# Mutations in a nanobody designed against an IS630 family transposase

The target is an IS630 family transposase from Pseudomonadota, possibly a single domain of it: MRVAPTVTLTSEELSELSRIVASRLSSVRLSLRARMILLAAEGLQNKEIAERLGVDRVQVAGWRKRYLEQRLAGIELDLPRGPIR

The starting design is a nanobody (VHH) of 120 residues: EVQLVESGGGLVQPGGSLTLSCAASGFTVSSYFMAWYRQAPGKKRELVAGILSKGMIFYDDSVKGRFTISRDNAKNSVYLQMNSLRAEDTAVYYCARIDLLIPTGAVDVWGQGTLVTVSS

The two are predicted to dock like this:
Amino acid sequence: MRVAPTVTLTSEELSELSRIVASRLSSVRLSLRARMILLAAEGLQNKEIAERLGVDRVQVAGWRKRYLEQRLAGIELDLPRGPIR
Amino acid sequence: EVQLVESGGGLVQPGGSLTLSCAASGFTVSSYFMAWYRQAPGKKRELVAGILSKGMIFYDDSVKGRFTISRDNAKNSVYLQMNSLRAEDTAVYYCARIDLLIPTGAVDVWGQGTLVTVSS
Repeated sequence: MRVAPTVTLTSEELSELSRIVASRLSSVRLSLRARMILLAAEGLQNKEIAERLGVDRVQVAGWRKRYLEQRLAGIELDLPRGPIR
Repeated sequence: EVQLVESGGGLVQPGGSLTLSCAASGFTVSSYFMAWYRQAPGKKRELVAGILSKGMIFYDDSVKGRFTISRDNAKNSVYLQMNSLRAEDTAVYYCARIDLLIPTGAVDVWGQGTLVTVSS
């Protein structure tokens, strides 16, 4: 069975992601990434997140992985540098 | 029809307490990201506190330790307990539903607002 890694948020991380999503001043890309992470923390798998948000499942998996590795910093950059596993 | 109705606002002295209520209809509050916003005169509407469907709770730093958000699924309601109120807490408080599946900037349902005035 393939299950994406669990995303567990601290209260501080939850607050920051929530501010990003709730603010009309956030860039569209940053807000979309924050929504992916919040949905992942609610227990949705990458396929369901991708379907509901209308985005590529591979991108959802990539942003989930970057958040697990780098937390907020992992989603603040528009273009990753170098190889991403 | 989807509606949010706030109540509990009023005039209170600094250091006082108020409890705001948000009664929801047309949907189940435990299925959404429910939040409280506030808007002081001349300022932008700002996020204060929120509760996600799994029960995770966040607070803006300005209210941590003083405000408590809670949810009563049986009454389909969200509450904001406000303690140790200060003059800077004076604002219209709005209950909001955020659907994470909706495009950026979309609180998709707002309440009418309830005024909280903290004044000596």

Residues are numbered sequentially along each chain, not by an antibody scheme. All structures and outcomes described here are computed predictions, and none has been measured.

The site is largely helical. It combines the nonpolar target residues L14, A22, L38 and L39 with the small polar S15 and S18 and the charged R19, R35, E42 and R52. In the starting design, CDR2 lies against target L14, S15, S18, L38 and E42, CDR1 reaches S18, and CDR3 meets R35, L39 and R52. The binder's framework also takes part: Y37 and L47 rest on target A22, and D60 forms a salt bridge with target R19. Each trial mutates the working design, the best binder sequence up to that point, and is compared with it.

Trial 1. F33L, F58Y, L100Y and P103Y are made together. Beforehand, F33 rests on target S18, and F58 covers target L14, S15 and S18. L100 lies against target R35 and L39, with a backbone hydrogen bond to R35, while P103 only grazes that arginine. The result is a large predicted loss. The variant cannot be placed reliably on the target, so no contacts explain the loss, although tyrosine at 58 or 100 would bring a hydroxyl to a partly nonpolar surface.

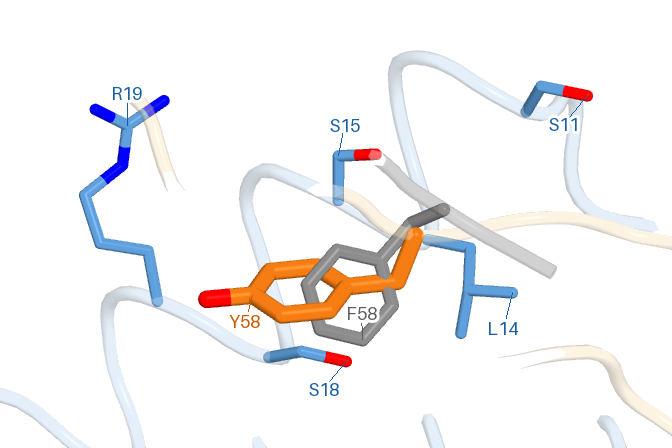
F58Y near target S11, L14, S15, S18 and R19, with the old side chain gray, the new one orange and target residues blue. Only one of the repeated predictions is pictured each time, with dashes for its possible hydrogen bonds; some don't hold up in repeat predictions, and the text doesn't count them.

Trial 2. T28S removes a methyl group from a CDR1 residue that has no consistent contact with the target. Predicted binding is essentially unchanged, and the starting sequence remains the working design. S28 makes no steady contact either, which probably explains why the methyl group matters so little.

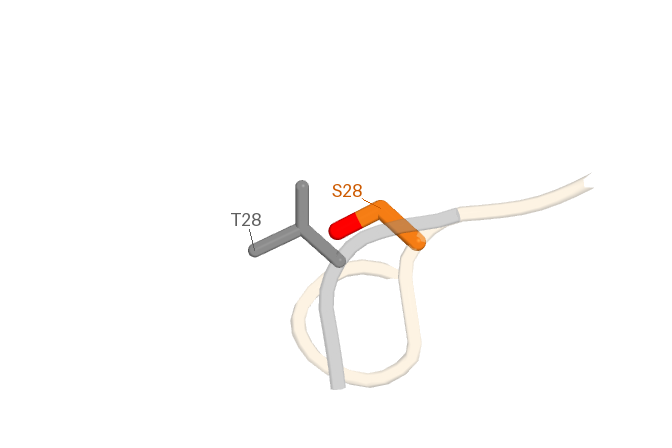
T28S, with no target residue close enough to be drawn.

Trial 3. K54S and I57T alter CDR2, where K54 lies against target E42 and I57 brushes target L14. The pair is predicted to diminish binding. No dependable pose emerges. Serine may be too short to replace lysine alongside E42, but its effect cannot be separated from that of I57T.

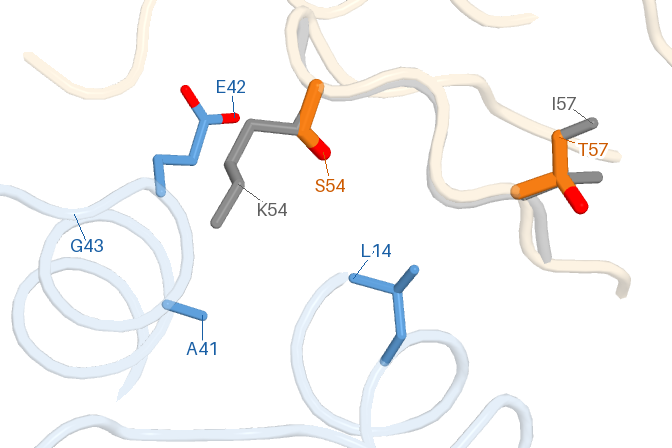
K54S and I57T with target L14, A41, E42 and G43.

Trial 4. P103I replaces the CDR3 proline at the edge of target R35 with a branched nonpolar residue. The mutation is predicted to be tolerated, without a gain, and is not kept. I103 reaches target L32, while the salt bridge between binder D60 and target R19 disappears. The two changes may offset each other.

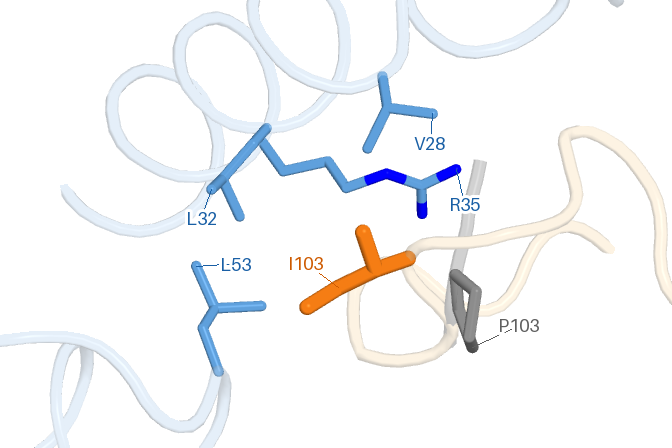
P103I beside target V28, L32, R35 and L53.

Trial 5. L52Q and S53G change neighboring CDR2 residues. L52 sits against target L14, L38 and E42, and S53 forms a hydrogen bond with E42. The variant is expected to be a weaker binder, and its position on the target is uncertain. Plausible causes are a polar amide placed between target leucines, or the loss of the serine hydroxyl together with the flexibility that glycine adds.

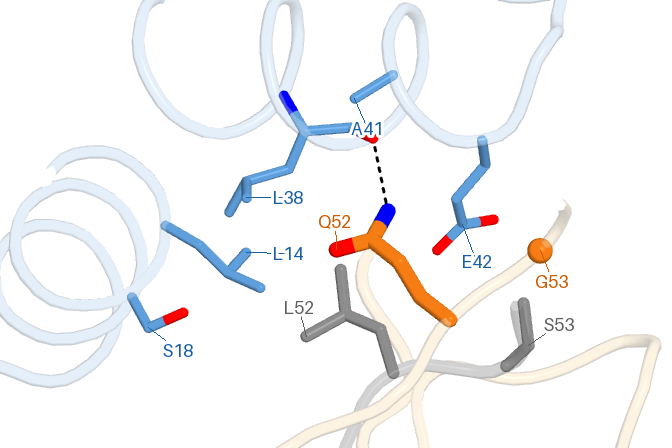
L52Q and S53G with target L14, S18, L38, A41 and E42.

Trial 6. F58W enlarges the aromatic side chain that covers target L14, S15 and S18. This single mutation is inferior by the score. There is no trustworthy model of the new contacts, but the larger indole probably fits this helix face less well than a phenyl ring does.

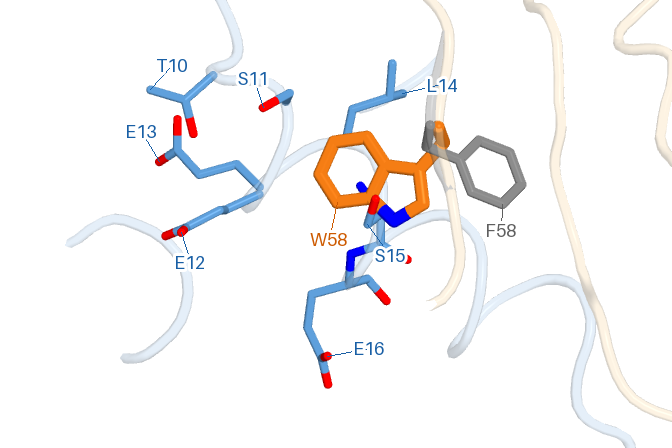
F58W laid onto the earlier design's pose, with target T10, S11, E12, E13, L14, S15 and E16.

Trial 7. P103Y is now made alone, replacing the proline that skims target R35. Predicted binding stays about level, and the working design is unchanged. Y103 lies against target V28, L32 and R35, so added contact here does not necessarily bring a predicted gain. The result also suggests that P103Y alone does not account for the loss in trial 1.

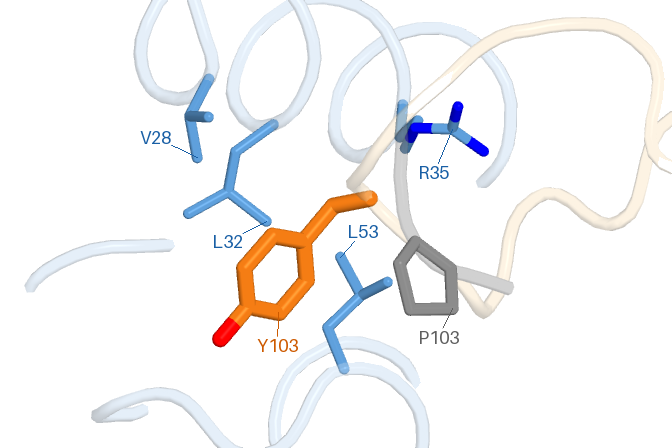
P103Y beside target V28, L32, R35 and L53.

Trial 8. K54Q exchanges the lysine lying on target E42 for a neutral side chain that is still fairly long. The variant is about equal by the score and is not carried forward. Q54 stays against E42 and also makes a backbone hydrogen bond to it. A positive charge at 54 therefore appears dispensable, despite the neighboring glutamate.

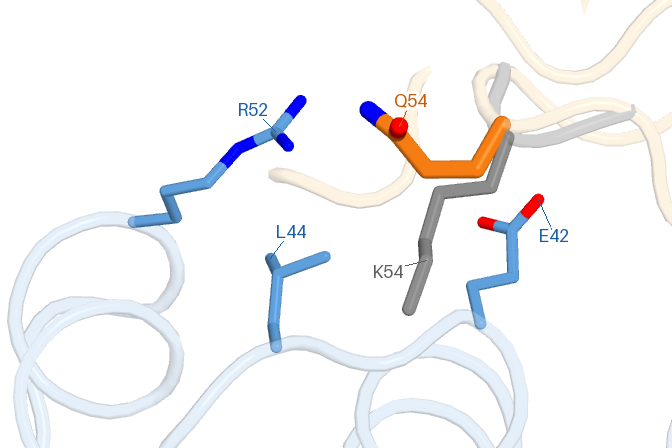
K54Q with target E42, L44 and R52, the old binder laid onto the new pose.

Trial 9. L101S and P103K make CDR3 more polar. L101 rests on target R52, and P103 has only marginal contact with target R35. Neither a gain nor a loss is predicted, and the pair is not kept. S101 merely skirts target R35, R52 and L53, and K103 remains at the fringe of R35. The leucine's contact seems to contribute little, unless the lysine compensates for its removal.

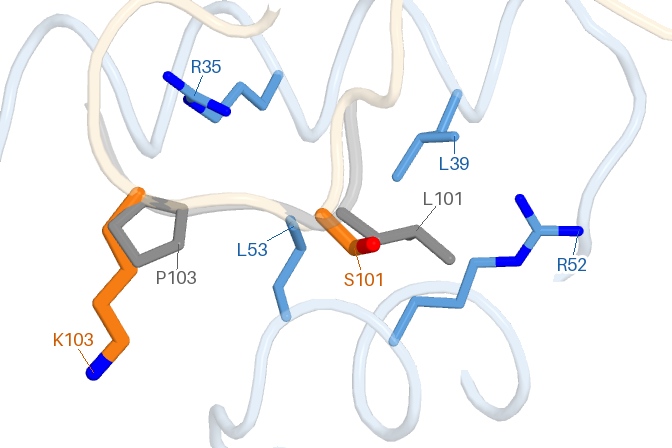
L101S and P103K with target R35, L39, R52 and L53.

Trial 10. K54D and L101V shorten the side chains that touch target E42 and R52, respectively. Together they are predicted to be damaging, and no reliable complex is obtained. Because position 101 accepts serine in trial 9, suspicion falls on D54, whose negative charge could repel E42. A contribution from the valine cannot be excluded.

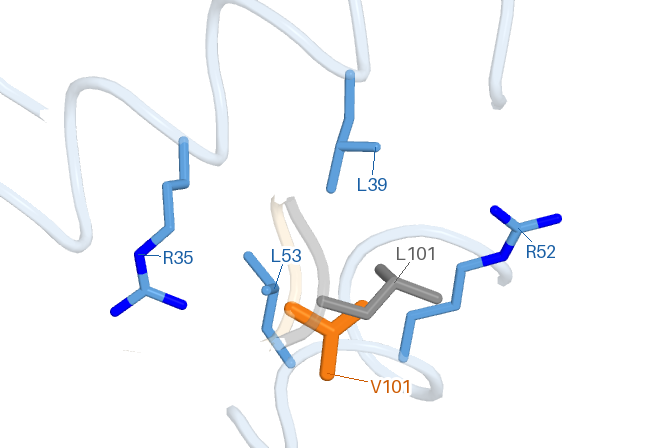
L101V near target R35, L39, R52 and L53.

Trial 11. I102K and T104Y are introduced in CDR3. I102 makes a backbone hydrogen bond to target R35, and T104 lightly touches target V28 and R35. The pair is predicted to boost binding, and the variant becomes the working design. K102 keeps the backbone bond, Y104 only grazes R35, and binder L100 loses its own backbone bond to R35. These contacts do not explain the gain, and neither mutation can be credited alone.

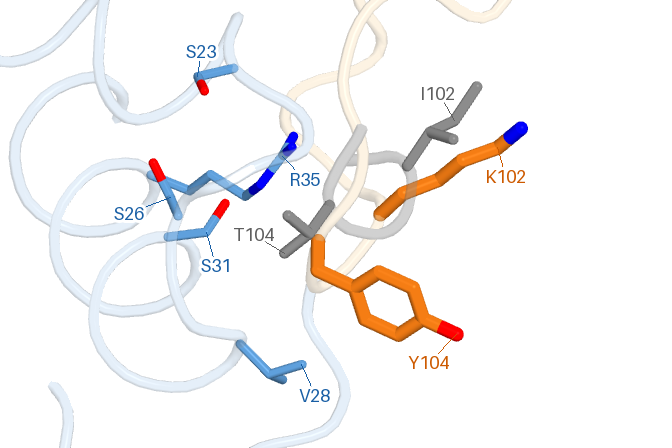
T104Y and I102K with target S23, S26, V28, S31 and R35.

Trial 12. F33E, L52V, L100S and P103I span all three CDRs. In the new working design, F33 touches target S18, L52 touches target L14 and E42, and L100 nestles against target V21, L38 and L39. P103 is peripheral to target L32 and R35. The variant is expected to be a much weaker binder and has no well-defined pose. Shrinking both leucines and placing a charge at 33 probably removes useful nonpolar contact, though the individual effects are unknown.

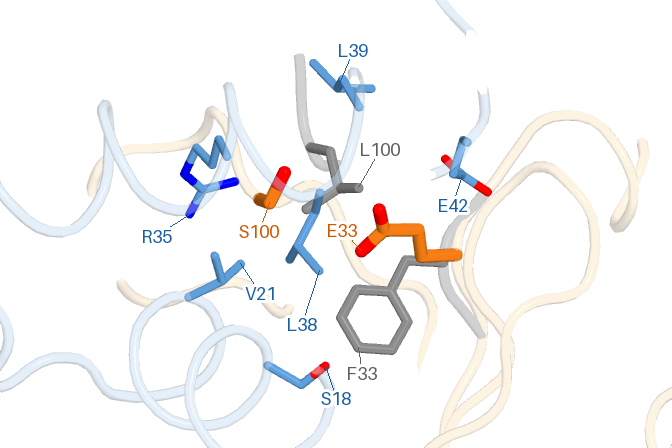
L100S and F33E laid onto the earlier design's pose, with target S18, V21, R35, L38, L39 and E42.

Trial 13. K54R, G55E, Y59V and G105A are combined. K54 lies on target E42 with a backbone hydrogen bond to it, G55 has no stable contact, and Y59 brushes target S15. G105 makes a backbone hydrogen bond to target R35. The combination is far inferior by the score, and its contacts cannot be established. Replacing the glycines may disfavor the loop conformations that support those backbone bonds, but no mutation is isolated.

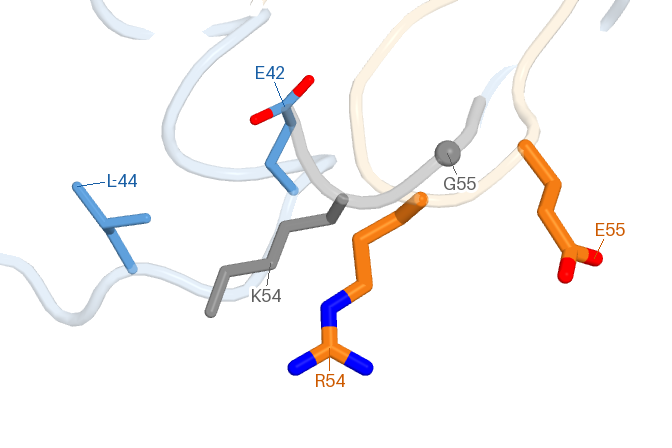
K54R and G55E near target E42 and L44.

Trial 14. K54R returns, with M56P, K102G and Y104F. K54 engages target E42 as before, and M56 lies on target A41 and E42. K102 bonds through its backbone to target R35, which Y104 just reaches. The outcome is a predicted loss, with no dependable placement of the binder. Proline could distort CDR2 and glycine could loosen CDR3, while the effect of arginine at 54 remains unresolved.

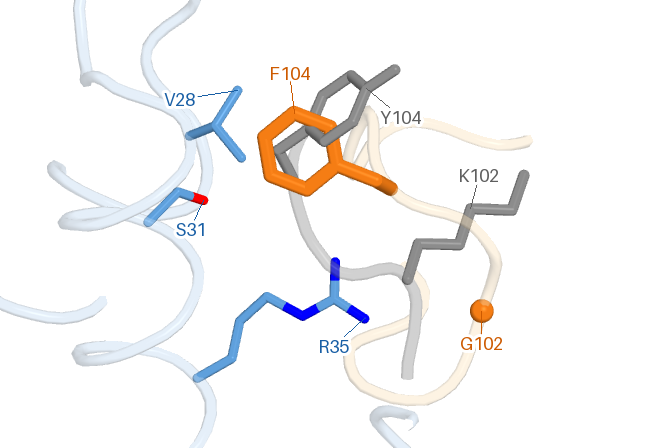
Y104F and K102G with target V28, S31 and R35.

Trial 15. A106Y puts a large aromatic residue in place of the CDR3 alanine that rests on target A22. It is predicted to diminish binding sharply. Although no reliable structure is available, the likely reason is steric: where a methyl group already meets the target, a tyrosine ring may have no room.

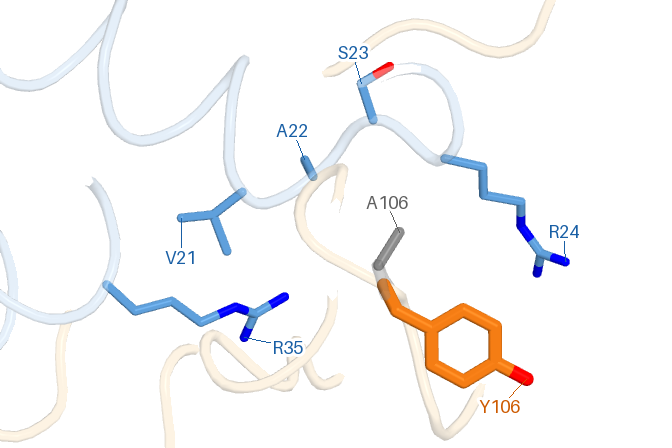
A106Y laid onto the earlier design's pose, with target V21, A22, S23, R24 and R35.

Trial 16. L100P replaces the leucine seated against target V21, L38 and L39. The mutation is predicted to be severely damaging, and the pose becomes uncertain. Proline has less reach than leucine, restricts the backbone and lacks an amide hydrogen. Lost nonpolar contact, an altered CDR3 shape or both could be responsible.

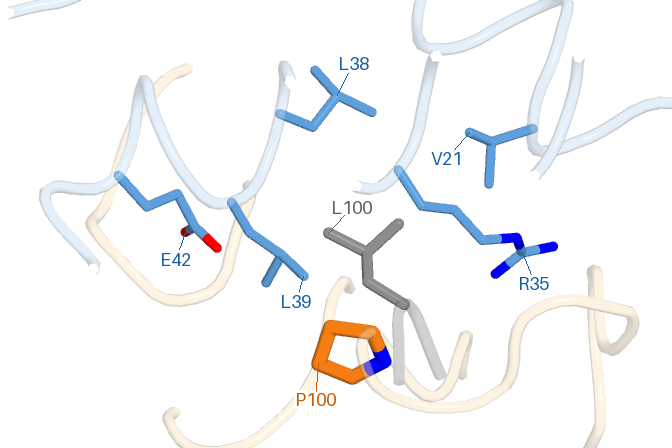
L100P laid onto the earlier design's pose, with target V21, R35, L38, L39 and E42.

Trial 17. M56Q, I57M, I98F and P103K modify CDR2 and CDR3. M56 contacts target A41 and E42, and I98 contacts target A22. I57 only skims target L14, as P103 does target L32 and R35. The variant is far superior by the score and becomes the working design. The pose shifts: Q56 forms a hydrogen bond with the backbone of target L9 and rests on L14, while F98 spreads over target S18, V21 and A22. M57 has no steady contact, and K103 grazes target S31 and R35. Elsewhere, binder L47 gains contact with target S15, F58 reaches target S11, and K54 bonds to the backbone of target A41. In exchange, binder D99 loses a backbone bond to target R35, L100 leaves target V21, and L101 leaves target L39. The polar anchor at 56 and the broad ring at 98 are plausible contributors, but the predicted gain belongs to the set.

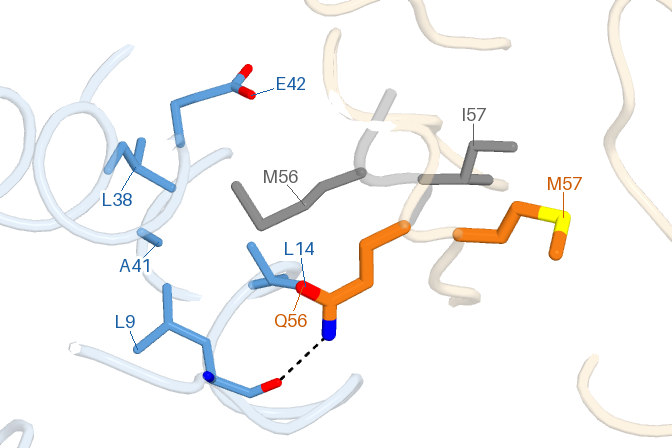
M56Q and I57M with target L9, L14, L38, A41 and E42.

Trial 18. F33L is made alone, reducing the CDR1 side chain that lies on target S18. It is predicted to be advantageous and joins the working design. L33 has only slight contact with S18, and binder S53 loses its side-chain hydrogen bond to target E42, so the contacts do not account for the gain. One possibility is that leucine leaves more room for binder F98, which now also touches S18. F33L is part of the losing set in trial 1, showing that a mutation cannot be judged from its companions or from a different background.

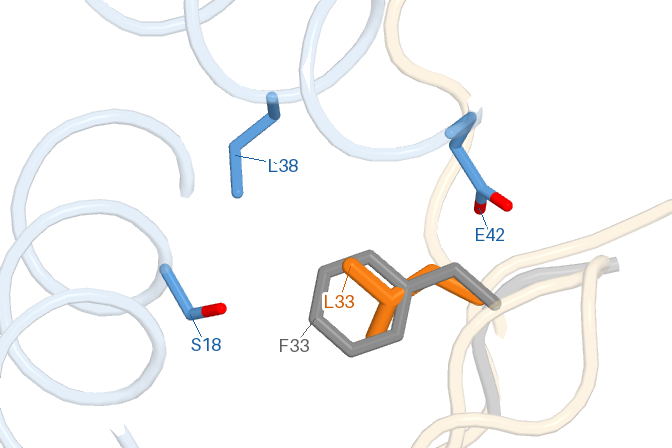
F33L near target S18, L38 and E42.

Trial 19. F58N substitutes a small polar amide for the ring that now spans target S11, L14, S15 and S18. A large predicted loss follows, and the mutation is discarded. The binder cannot be positioned with confidence, but asparagine presumably fails to cover the helix face and L14 as phenylalanine does. Together with trial 6, this suggests a requirement for both nonpolar character and the appropriate size.

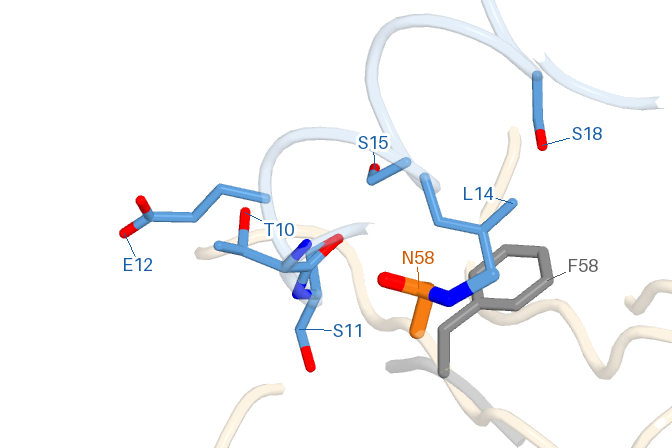
F58N with target T10, S11, E12, L14, S15 and S18.

The best design overall is that of trial 18, carrying F33L, M56Q, I57M, I98F, I102K, P103K and T104Y. It is expected to be a much stronger binder than the start, and its interface is modelled with confidence. Its sequence is: EVQLVESGGGLVQPGGSLTLSCAASGFTVSSYLMAWYRQAPGKKRELVAGILSKGQMFYDDSVKGRFTISRDNAKNSVYLQMNSLRAEDTAVYYCARFDLLKKYGAVDVWGQGTLVTVSS

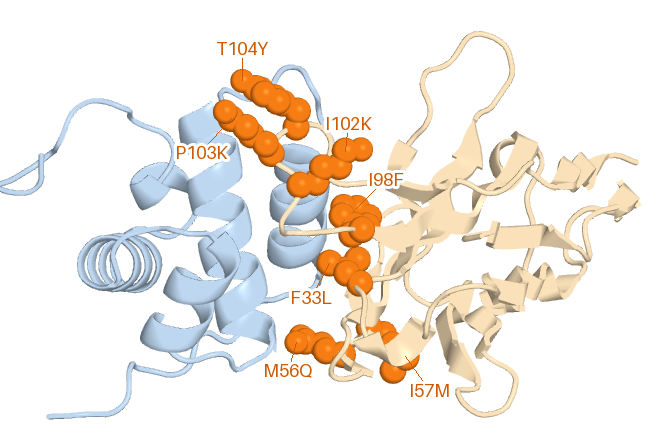
The whole final complex, with the target pale blue, the binder pale orange and side chains that differ from the start as orange spheres.

Against this target, the predictions favor well-fitted nonpolar side chains on the helices. Binder F58 covers target S11, L14, S15 and S18, and L100 meets target L38 and L39; single mutations support the importance of both. Binder L52 on target L14 and F98 on target S18, V21 and A22 extend this surface, although their evidence comes from combined mutations. A small residue is preferred at binder position 106, where alanine forms a backbone-to-backbone hydrogen bond with target V21.

Polar contacts surround this core in the favored model. The backbones of binder S53 and K54 bond to target E42, that of Y59 to target S11 and S15, and that of L100 to target R35. Binder Q56 reaches the backbone of target L9, and D60 pairs with target R19. Position 54 accepts lysine or glutamine, K102 and Y104 are favored as a pair, and leucine is preferred to phenylalanine at 33 in the final background. Positions 28 and 103 appear permissive.

The predictions argue against tryptophan or asparagine at 58, proline at 100 and a bulky ring at 106. Less certainly, they also disfavor a short or acidic residue at 54, smaller or more polar replacements for L52 and L100, and substitution of the glycines at 55 and 105.